# Shaping a minibinder against an insect AIMP1-like protein

The target was aminoacyl tRNA synthase complex-interacting multifunctional protein 1-like isoform X1 from *Macrosteles quadrilineatus*, or possibly one domain of it. The site lay mostly on strands and neighboring loops, where aromatic and aliphatic side chains sat among charged ones.

Target sequence: MAPSFKVPGPIDFRRFDIRIARIHHIFPMEKFIDGCTNNMHNMHYYKGPEDDLDMDIKLVINDVAKHYPEDALIDKMVVMLCNCFVTEIDQFKNRGKFLCAVSGDKVELLLPPPGGSEGDEVIVDGFPRDPDEPFMMPHEHAFELVSPDFKVDSSGQAVYKDIPLKVEGKGIIKAETLYDCPIKFL

Starting minibinder, 69 residues: GLSPRENYIVNAIALIAMLMLGYADSEDEVEEKLKESKGKPSDEVVEELLEKMPPEDREEFLRHVNRYR

The two are predicted to dock like this:
Amino acid sequence: MAPSFKVPGPIDFRRFDIRIARIHHIFPMEKFIDGCTNNMHNMHYYKGPEDDLDMDIKLVINDVAKHYPEDALIDKMVVMLCNCFVTEIDQFKNRGKFLCAVSGDKVELLLPPPGGSEGDEVIVDGFPRDPDEPFMMPHEHAFELVSPDFKVDSSGQAVYKDIPLKVEGKGIIKAETLYDCPIKFL
Amino acid sequence: GLSPRENYIVNAIALIAMLMLGYADSEDEVEEKLKESKGKPSDEVVEELLEKMPPEDREEFLRHVNRYR
């Protein structure tokens, strides 16, 4: 077991690597996993001479697609947690979670601000990003301790501890219709 | 034609479809093959993959790949 050289920081938003992402395709998973939808996400962090580092394609396994018309999710810009602990389901690895407003049985993907681009970092004022790399290890319980503090407020803004989630210079992340409700990471 | 980025996205869809249809063993194999496909036109990659499957699987495979064309 290799020792960790990173001194643990506060268990709060700083641990989360939340970014804007694009759903490129949906693969049905019913014959392997009940109700799962694979979402291929092409994560892109910048254009440069290291071309093999500028595209990151991740499978996100969930049943969010059941809440949408069949083709409504292709090319949709979404808000994604990129450093959750990787879980294996058969031959597949779940490498991310979508931020969704959830109210009763209704589930709604959060909306990036206008002008948001794949790979754009989501920030919360007062909590400078210092995400766990390559992902949050389960033994610290950072995901379980931090995720309950996310919600949609009465004005439709996505907030962490009542502070808006935003993309620098582009705006606030919002829910479309589900307000005053939890945000779940699916 | 498609841009290099668009070709790479199509290559990813094609390789994941191979995994779904049982012609690849793991996502790690898909990731490795996807990196090897960088810079290749998707038509070339798709043709190579089609040769690995019987006609009945080709229709479902192409259904995934052709949604971006």

Every structure and binding outcome here came from computation, not measurement. A script chose the mutations, and each trial was built on and compared with the best design so far.

## The acidic start of helix 2

Trial 1 made E27K. The binder's E27 lay against target L59 and K93, hydrogen-bonded to the nearby backbone and formed a salt bridge with target R95. Here the mutation sharply lowered predicted binding. The lysine still touched L59, but the hydrogen bonds vanished, and its positive charge probably repelled R95.

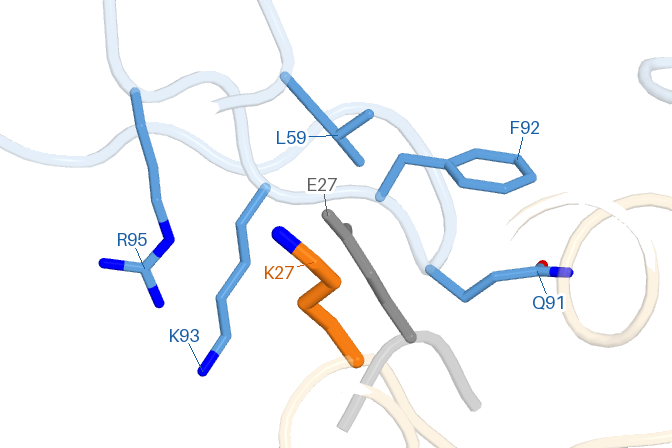
E27K near target L59, K93 and R95, with the old side chain gray, the new one orange and target residues blue. These views use one predicted model apiece and draw its polar contacts as dashes; some don't hold up in repeat predictions, and the text doesn't count them.

Trial 2 shortened the same glutamate with E27D. Following this mutation, the binder was expected to bind about as tightly as before, and E27 stayed. Aspartate preserved the salt bridge to target R95 and rested on target F92 and K93, suggesting that charge mattered more than length.

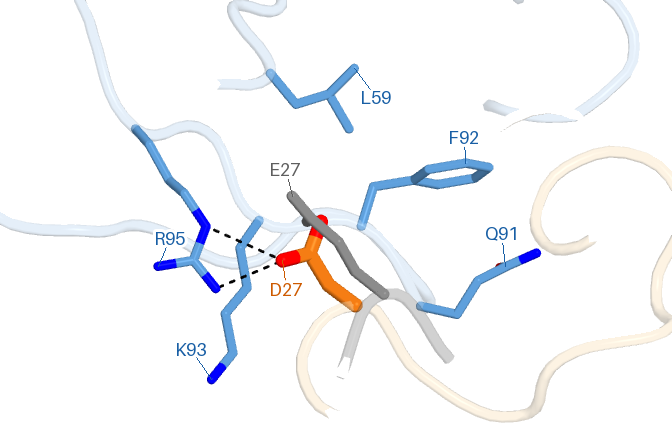
E27D beside target F92, K93 and R95.

## The middle of helix 1 and its flanks

Trial 3 was A12V+D25L. Binder A12 sat against target I57, while D25, in a loop, grazed target Q91. The pair seemed highly unfavorable to predicted binding, and the binder could not be placed reliably. Branched valine may have crowded the interface, although the loop mutation could also have been responsible.

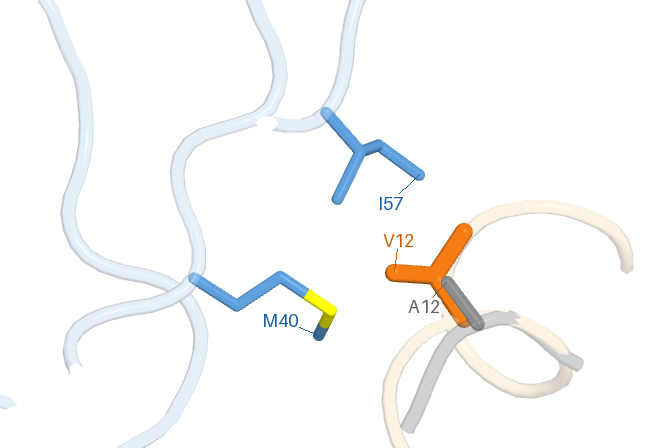
A12V laid onto the earlier pose, near target M40 and I57.

Trial 4, I16K, replaced an isoleucine nestled against target F27 and L59. Modelled binding afterward was far weaker, with no dependable docking arrangement. Burying a charge against these nonpolar side chains was probably too costly.

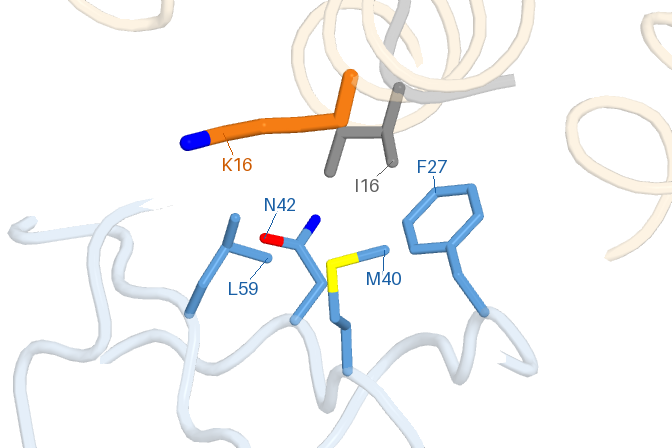
I16K among target F27, M40, N42 and L59.

Trial 5 tried E31V on helix 2, where the glutamate also paired with target R95. Predicted affinity diminished relative to the best design so far. Valine found no lasting contact, and binder D28 lost its salt bridge to target K93, so weaker charge pairing was a likely cause.

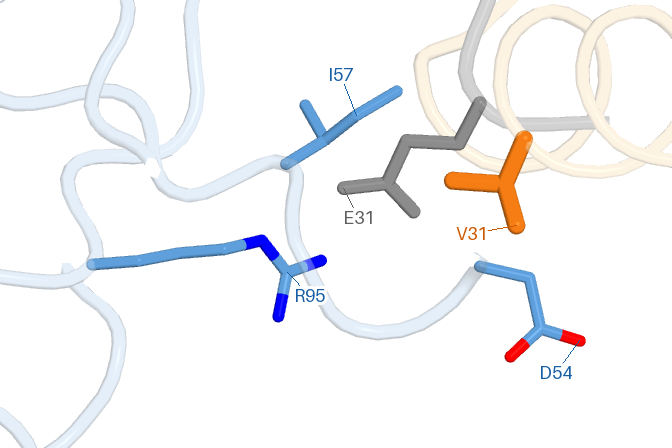
E31V near target D54, I57 and R95.

Trial 6 changed loop positions with S26A+K38Q. Binder S26 brushed target Q91, and K38 leaned on target D52. The computed effect on binding was strongly unfavorable, and no clear binding mode emerged. Removing a positive charge near an acidic loop may have hurt, but neither mutation was tested alone.

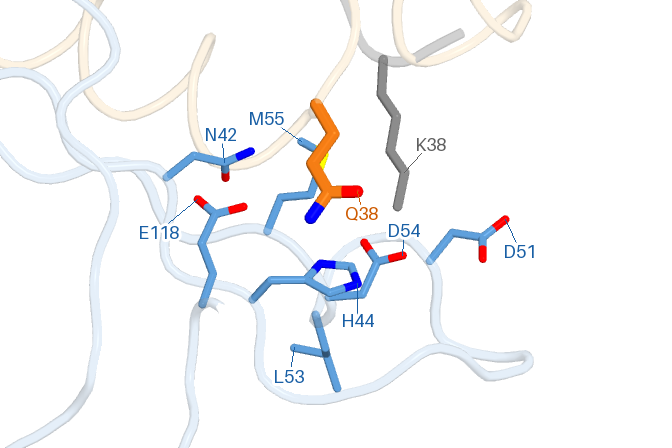
K38Q overlaid on the earlier pose, near target D51, L53 and D54.

Trial 7 combined A12P+R67K. Binder A12 touched target I57, while R67 lay on target H25 and paired with target D71. Here the mutations greatly lowered predicted binding, leaving the complex uncertain. Proline lacks the backbone hydrogen a helix needs and may have distorted helix 1, though the lysine's share was unknown.

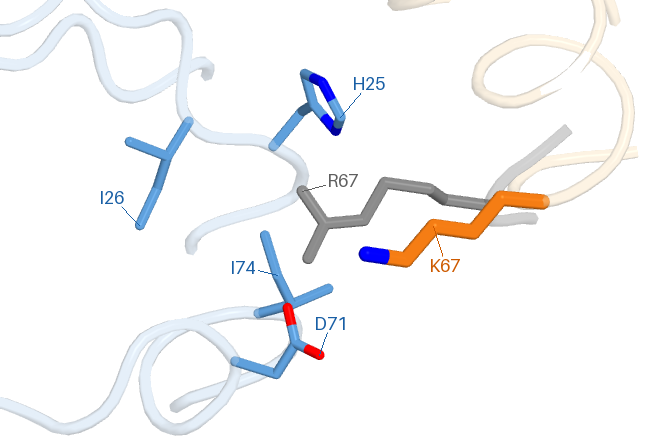
R67K laid onto the earlier pose, near target H25, D71 and I74.

Trial 8 made I13L+E31L, replacing the binder's partners for target H25 and R95, respectively. Following these mutations, the binder was expected to bind far less tightly, and its position was unresolved. Losing the glutamate had already hurt in trial 5, and the different branching at position 13 may have added to that cost.

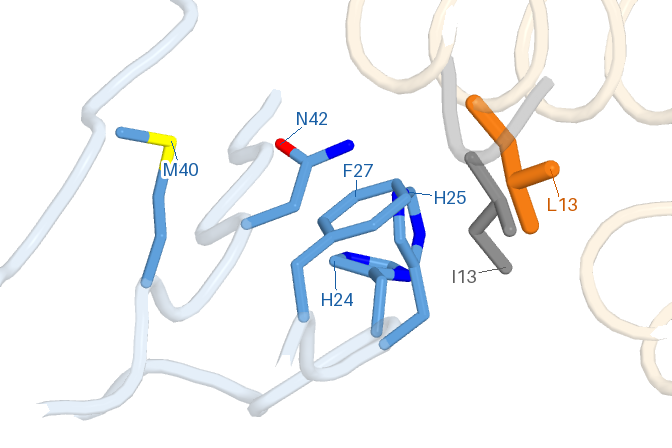
I13L beside target H24, H25 and F27.

## Both ends of helix 1

Trial 9 introduced M20Y+V46I. Binder M20 lay among target F27, M29, F32 and F92, while V46, on helix 3, had no regular target contact. The pair appeared favorable to predicted binding and was carried forward.

Y20 fitted against target F27, P28, K31, F32 and M40 and hydrogen-bonded to the P28 backbone. Binder A17 also reached target F27, although R5 lost its salt bridge to target E118. A ring with a polar tip plausibly suited this aromatic patch. I46 stayed off the interface, but an indirect contribution could not be excluded.

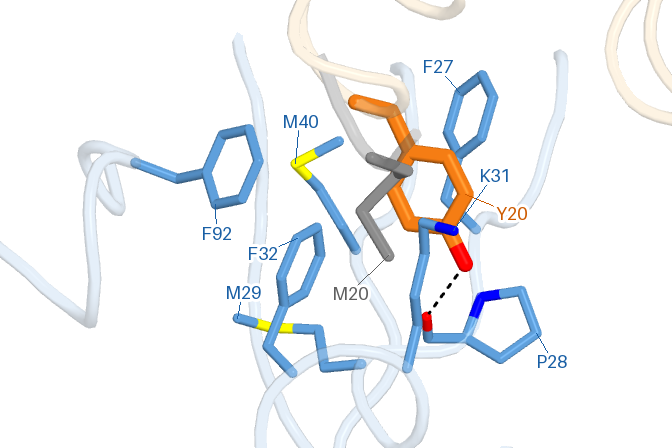
M20Y among target F27, P28, K31, F32 and M40.

Trial 10 tested Y8A+K38W. Both original residues touched target L53, and Y8 also met target M55. Predicted binding after the swap was much weaker, without a credible placement. Alanine may have left a gap, or tryptophan may have been too bulky for its spot.

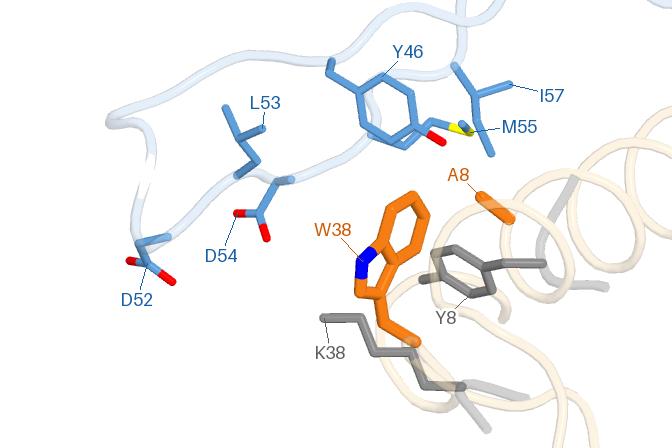
Y8A+K38W near target Y46, L53 and M55.

Trial 11 was Y8H+A24I+K35R. Of the original residues, only Y8 consistently met the target, at L53 and M55. Computed affinity improved over the best design so far, and all three mutations were kept.

H8 preserved that packing and added a hydrogen bond to the backbone of target L53, while binder I16 took over A12's contact with target I57. Neither I24 nor R35 engaged the target. A smaller, polar ring was thus a plausible explanation, though it was never isolated.

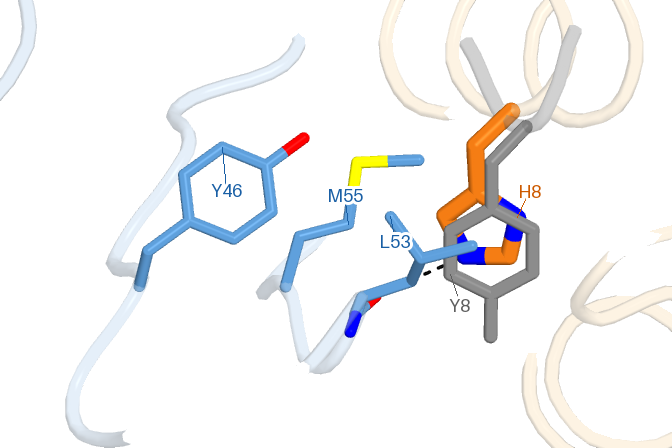
Y8H beside target Y46, L53 and M55.

## Aromatic and charged contacts across the site

Trial 12 made R5E+Y20D+H64I. Binder R5 now touched target Y46 and E50, Y20 occupied the aromatic patch, and H64 lay on target H25 and F27, hydrogen-bonding to H25. The predicted effect was severely unfavorable, with no trustworthy complex. Disturbing such separate contacts together left the cause ambiguous.

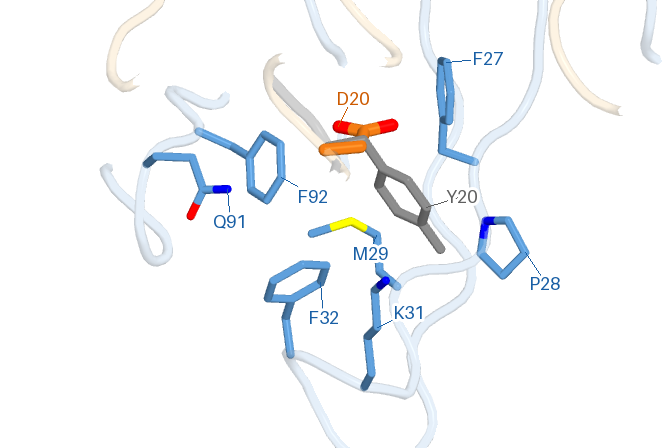
Y20D overlaid on the earlier pose, near target F27, P28 and F32.

Trial 13 combined A17K+E27K+R67E. Binder A17 touched target F27, E27 paired with target R95, and R67 rested on target I74. Here modelled binding fell steeply, and the binder found no definite position. E27K had been damaging alone, and a lysine beside F27 may have compounded the problem.

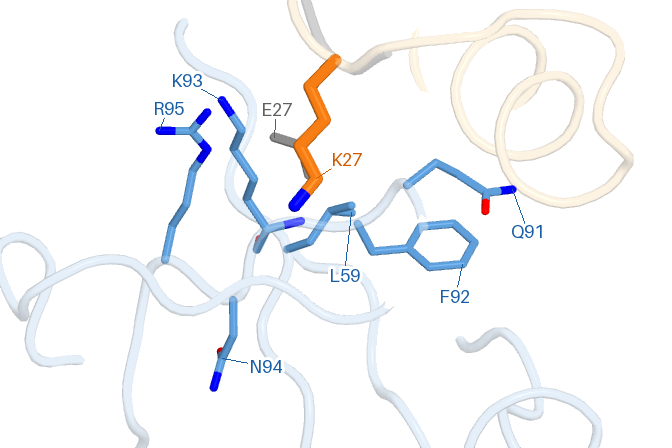
E27K laid onto the earlier pose, near target L59, K93 and R95.

Trial 14, R5A+Y20D, revisited the arginine at target Y46 and E50 and the tyrosine in the aromatic patch. Following these mutations, the binder was predicted to hold far less tightly, with no reliable orientation. Short, charged aspartate was probably a poor substitute for the ring, but both trials containing it also removed R5.

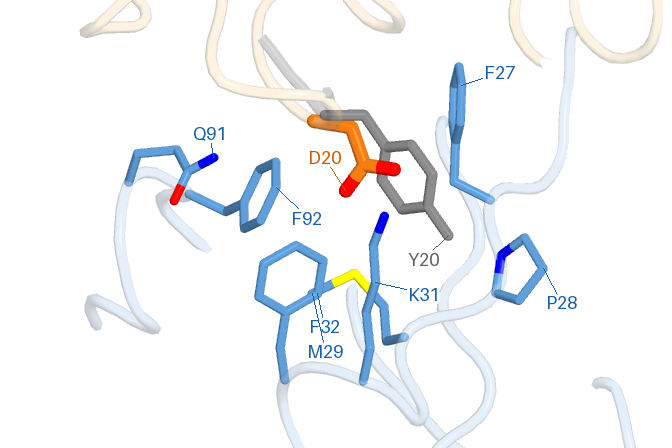
Y20D superimposed on the earlier pose, near target F27, F32 and F92.

Trial 15 tried D25A+E27Q. Binder D25 skimmed target Q91, while E27 held its salt bridge to target R95. This combination seemed very unfavorable to computed binding. Q27 retained the packing on target L59 and K93 and the hydrogen bond to the K93 backbone, but lost the salt bridge. That again pointed to charge, although D25A removed an acid too.

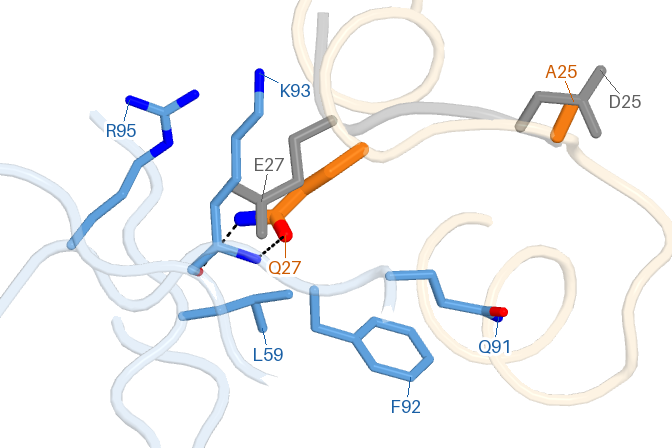
D25A+E27Q near target Q91, K93 and R95.

Trial 16 made H8W+L19N+D25N. Binder H8 hydrogen-bonded to target L53, L19 lay on target Q91 and F92, and D25 just reached Q91. Predicted binding afterward was far weaker. W8 still met target L53 and M55 but lacked the hydrogen bond, while N19 kept a backbone hydrogen bond to Q91 but no longer packed against it. Either loss could have contributed.

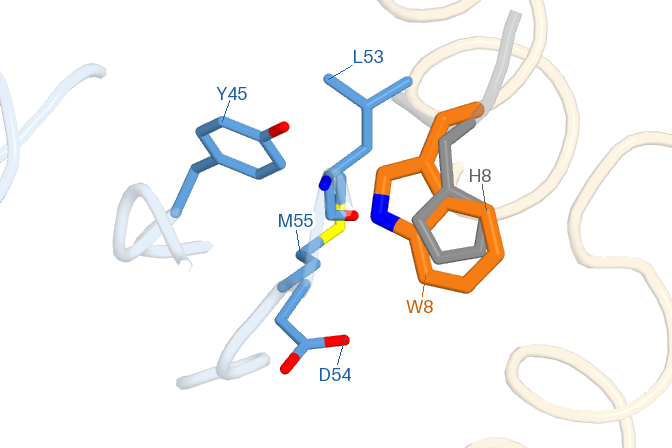
H8W beside target Y45, L53 and M55.

## The binder's loops and the rim

Trial 17 tested M53I, at a binder loop position with no persistent target contact. Predicted affinity improved, and the mutation was retained. I53 did not engage the target either. Elsewhere, binder R5 regained its salt bridge to target E118, Y20 traded target F92 for M40, and L19 let go of target Q91. These mixed shifts did not clearly explain the gain, which may have arisen within the binder's own fold.

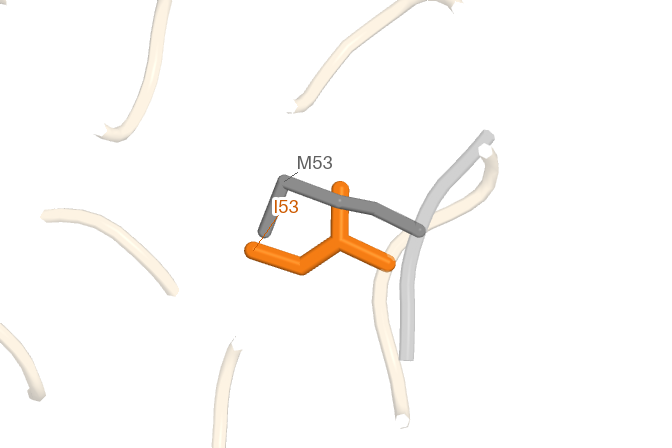
M53I, with no target residue close enough to draw.

Trial 18 combined R5W+G39Y+E60T. Binder R5 engaged target Y46 and E118, G39 grazed target L53, and E60 formed a salt bridge with target K31. The computed effect was strongly unfavorable, and no convincing complex resulted. Removing both salt bridges was a possible cause, as was replacing a flexible loop glycine.

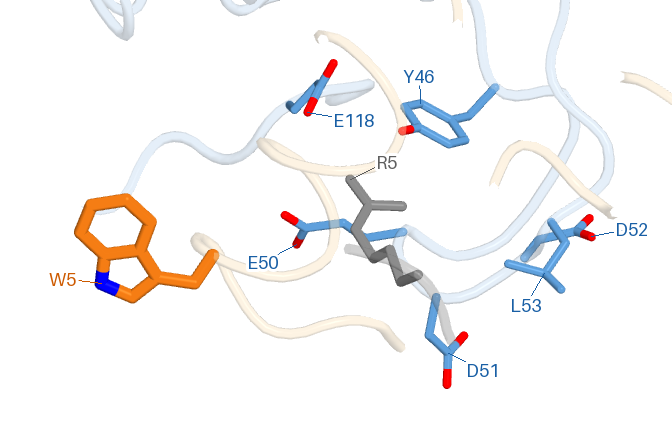
R5W laid onto the earlier pose, near target Y46, E50 and E118.

## The whole interface

The best design overall came from trial 17. It carried Y8H+M20Y+A24I+K35R+V46I+M53I and was predicted to bind far better than the starting design.

Final sequence: GLSPRENHIVNAIALIAMLYLGYIDSEDEVEEKLRESKGKPSDEVIEELLEKIPPEDREEFLRHVNRYR

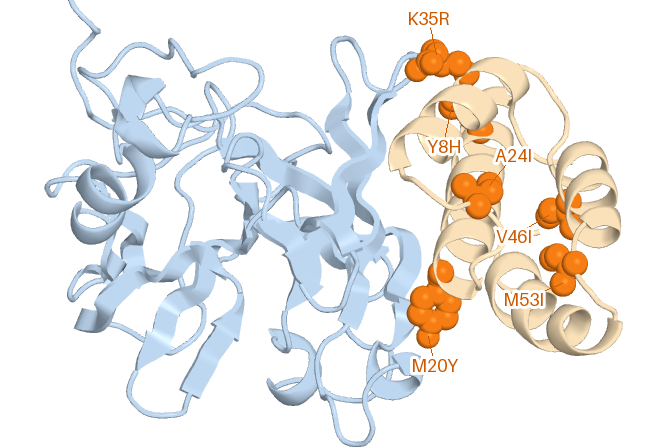
The final complex, with the target pale blue, the binder pale orange and side chains that differ from the start as orange spheres.

The predictions favored a nonpolar face on binder helix 1, centered on I16 against target F27, I57 and L59 and supported by I9, I13, A17 and L19. On either side, the preferred designs had rings that could both pack and hydrogen-bond to the target's backbone: H8 at target L53 and Y20 at target P28, though each arrived with other mutations.

Around that face, they favored an acid at binder position 27, facing target R95, with glutamate and aspartate performing alike. Glutamate also beat valine at position 31, where it ultimately hydrogen-bonded to the backbone of target I57. Binder R5, E60 and R67 paired with target E118, K31 and D71, respectively, while binder H64 and Y68 hydrogen-bonded to target H25. Away from the interface, isoleucine was preferred to methionine at binder position 53.

The clearest things to avoid, by these predictions, were lysine at binder position 16 or 27 and loss of the acid at 31. Combined mutations also cautioned, less directly, against a neutral residue at 27, aspartate at 20, valine or proline at 12, alanine or tryptophan at 8, and giving up R5.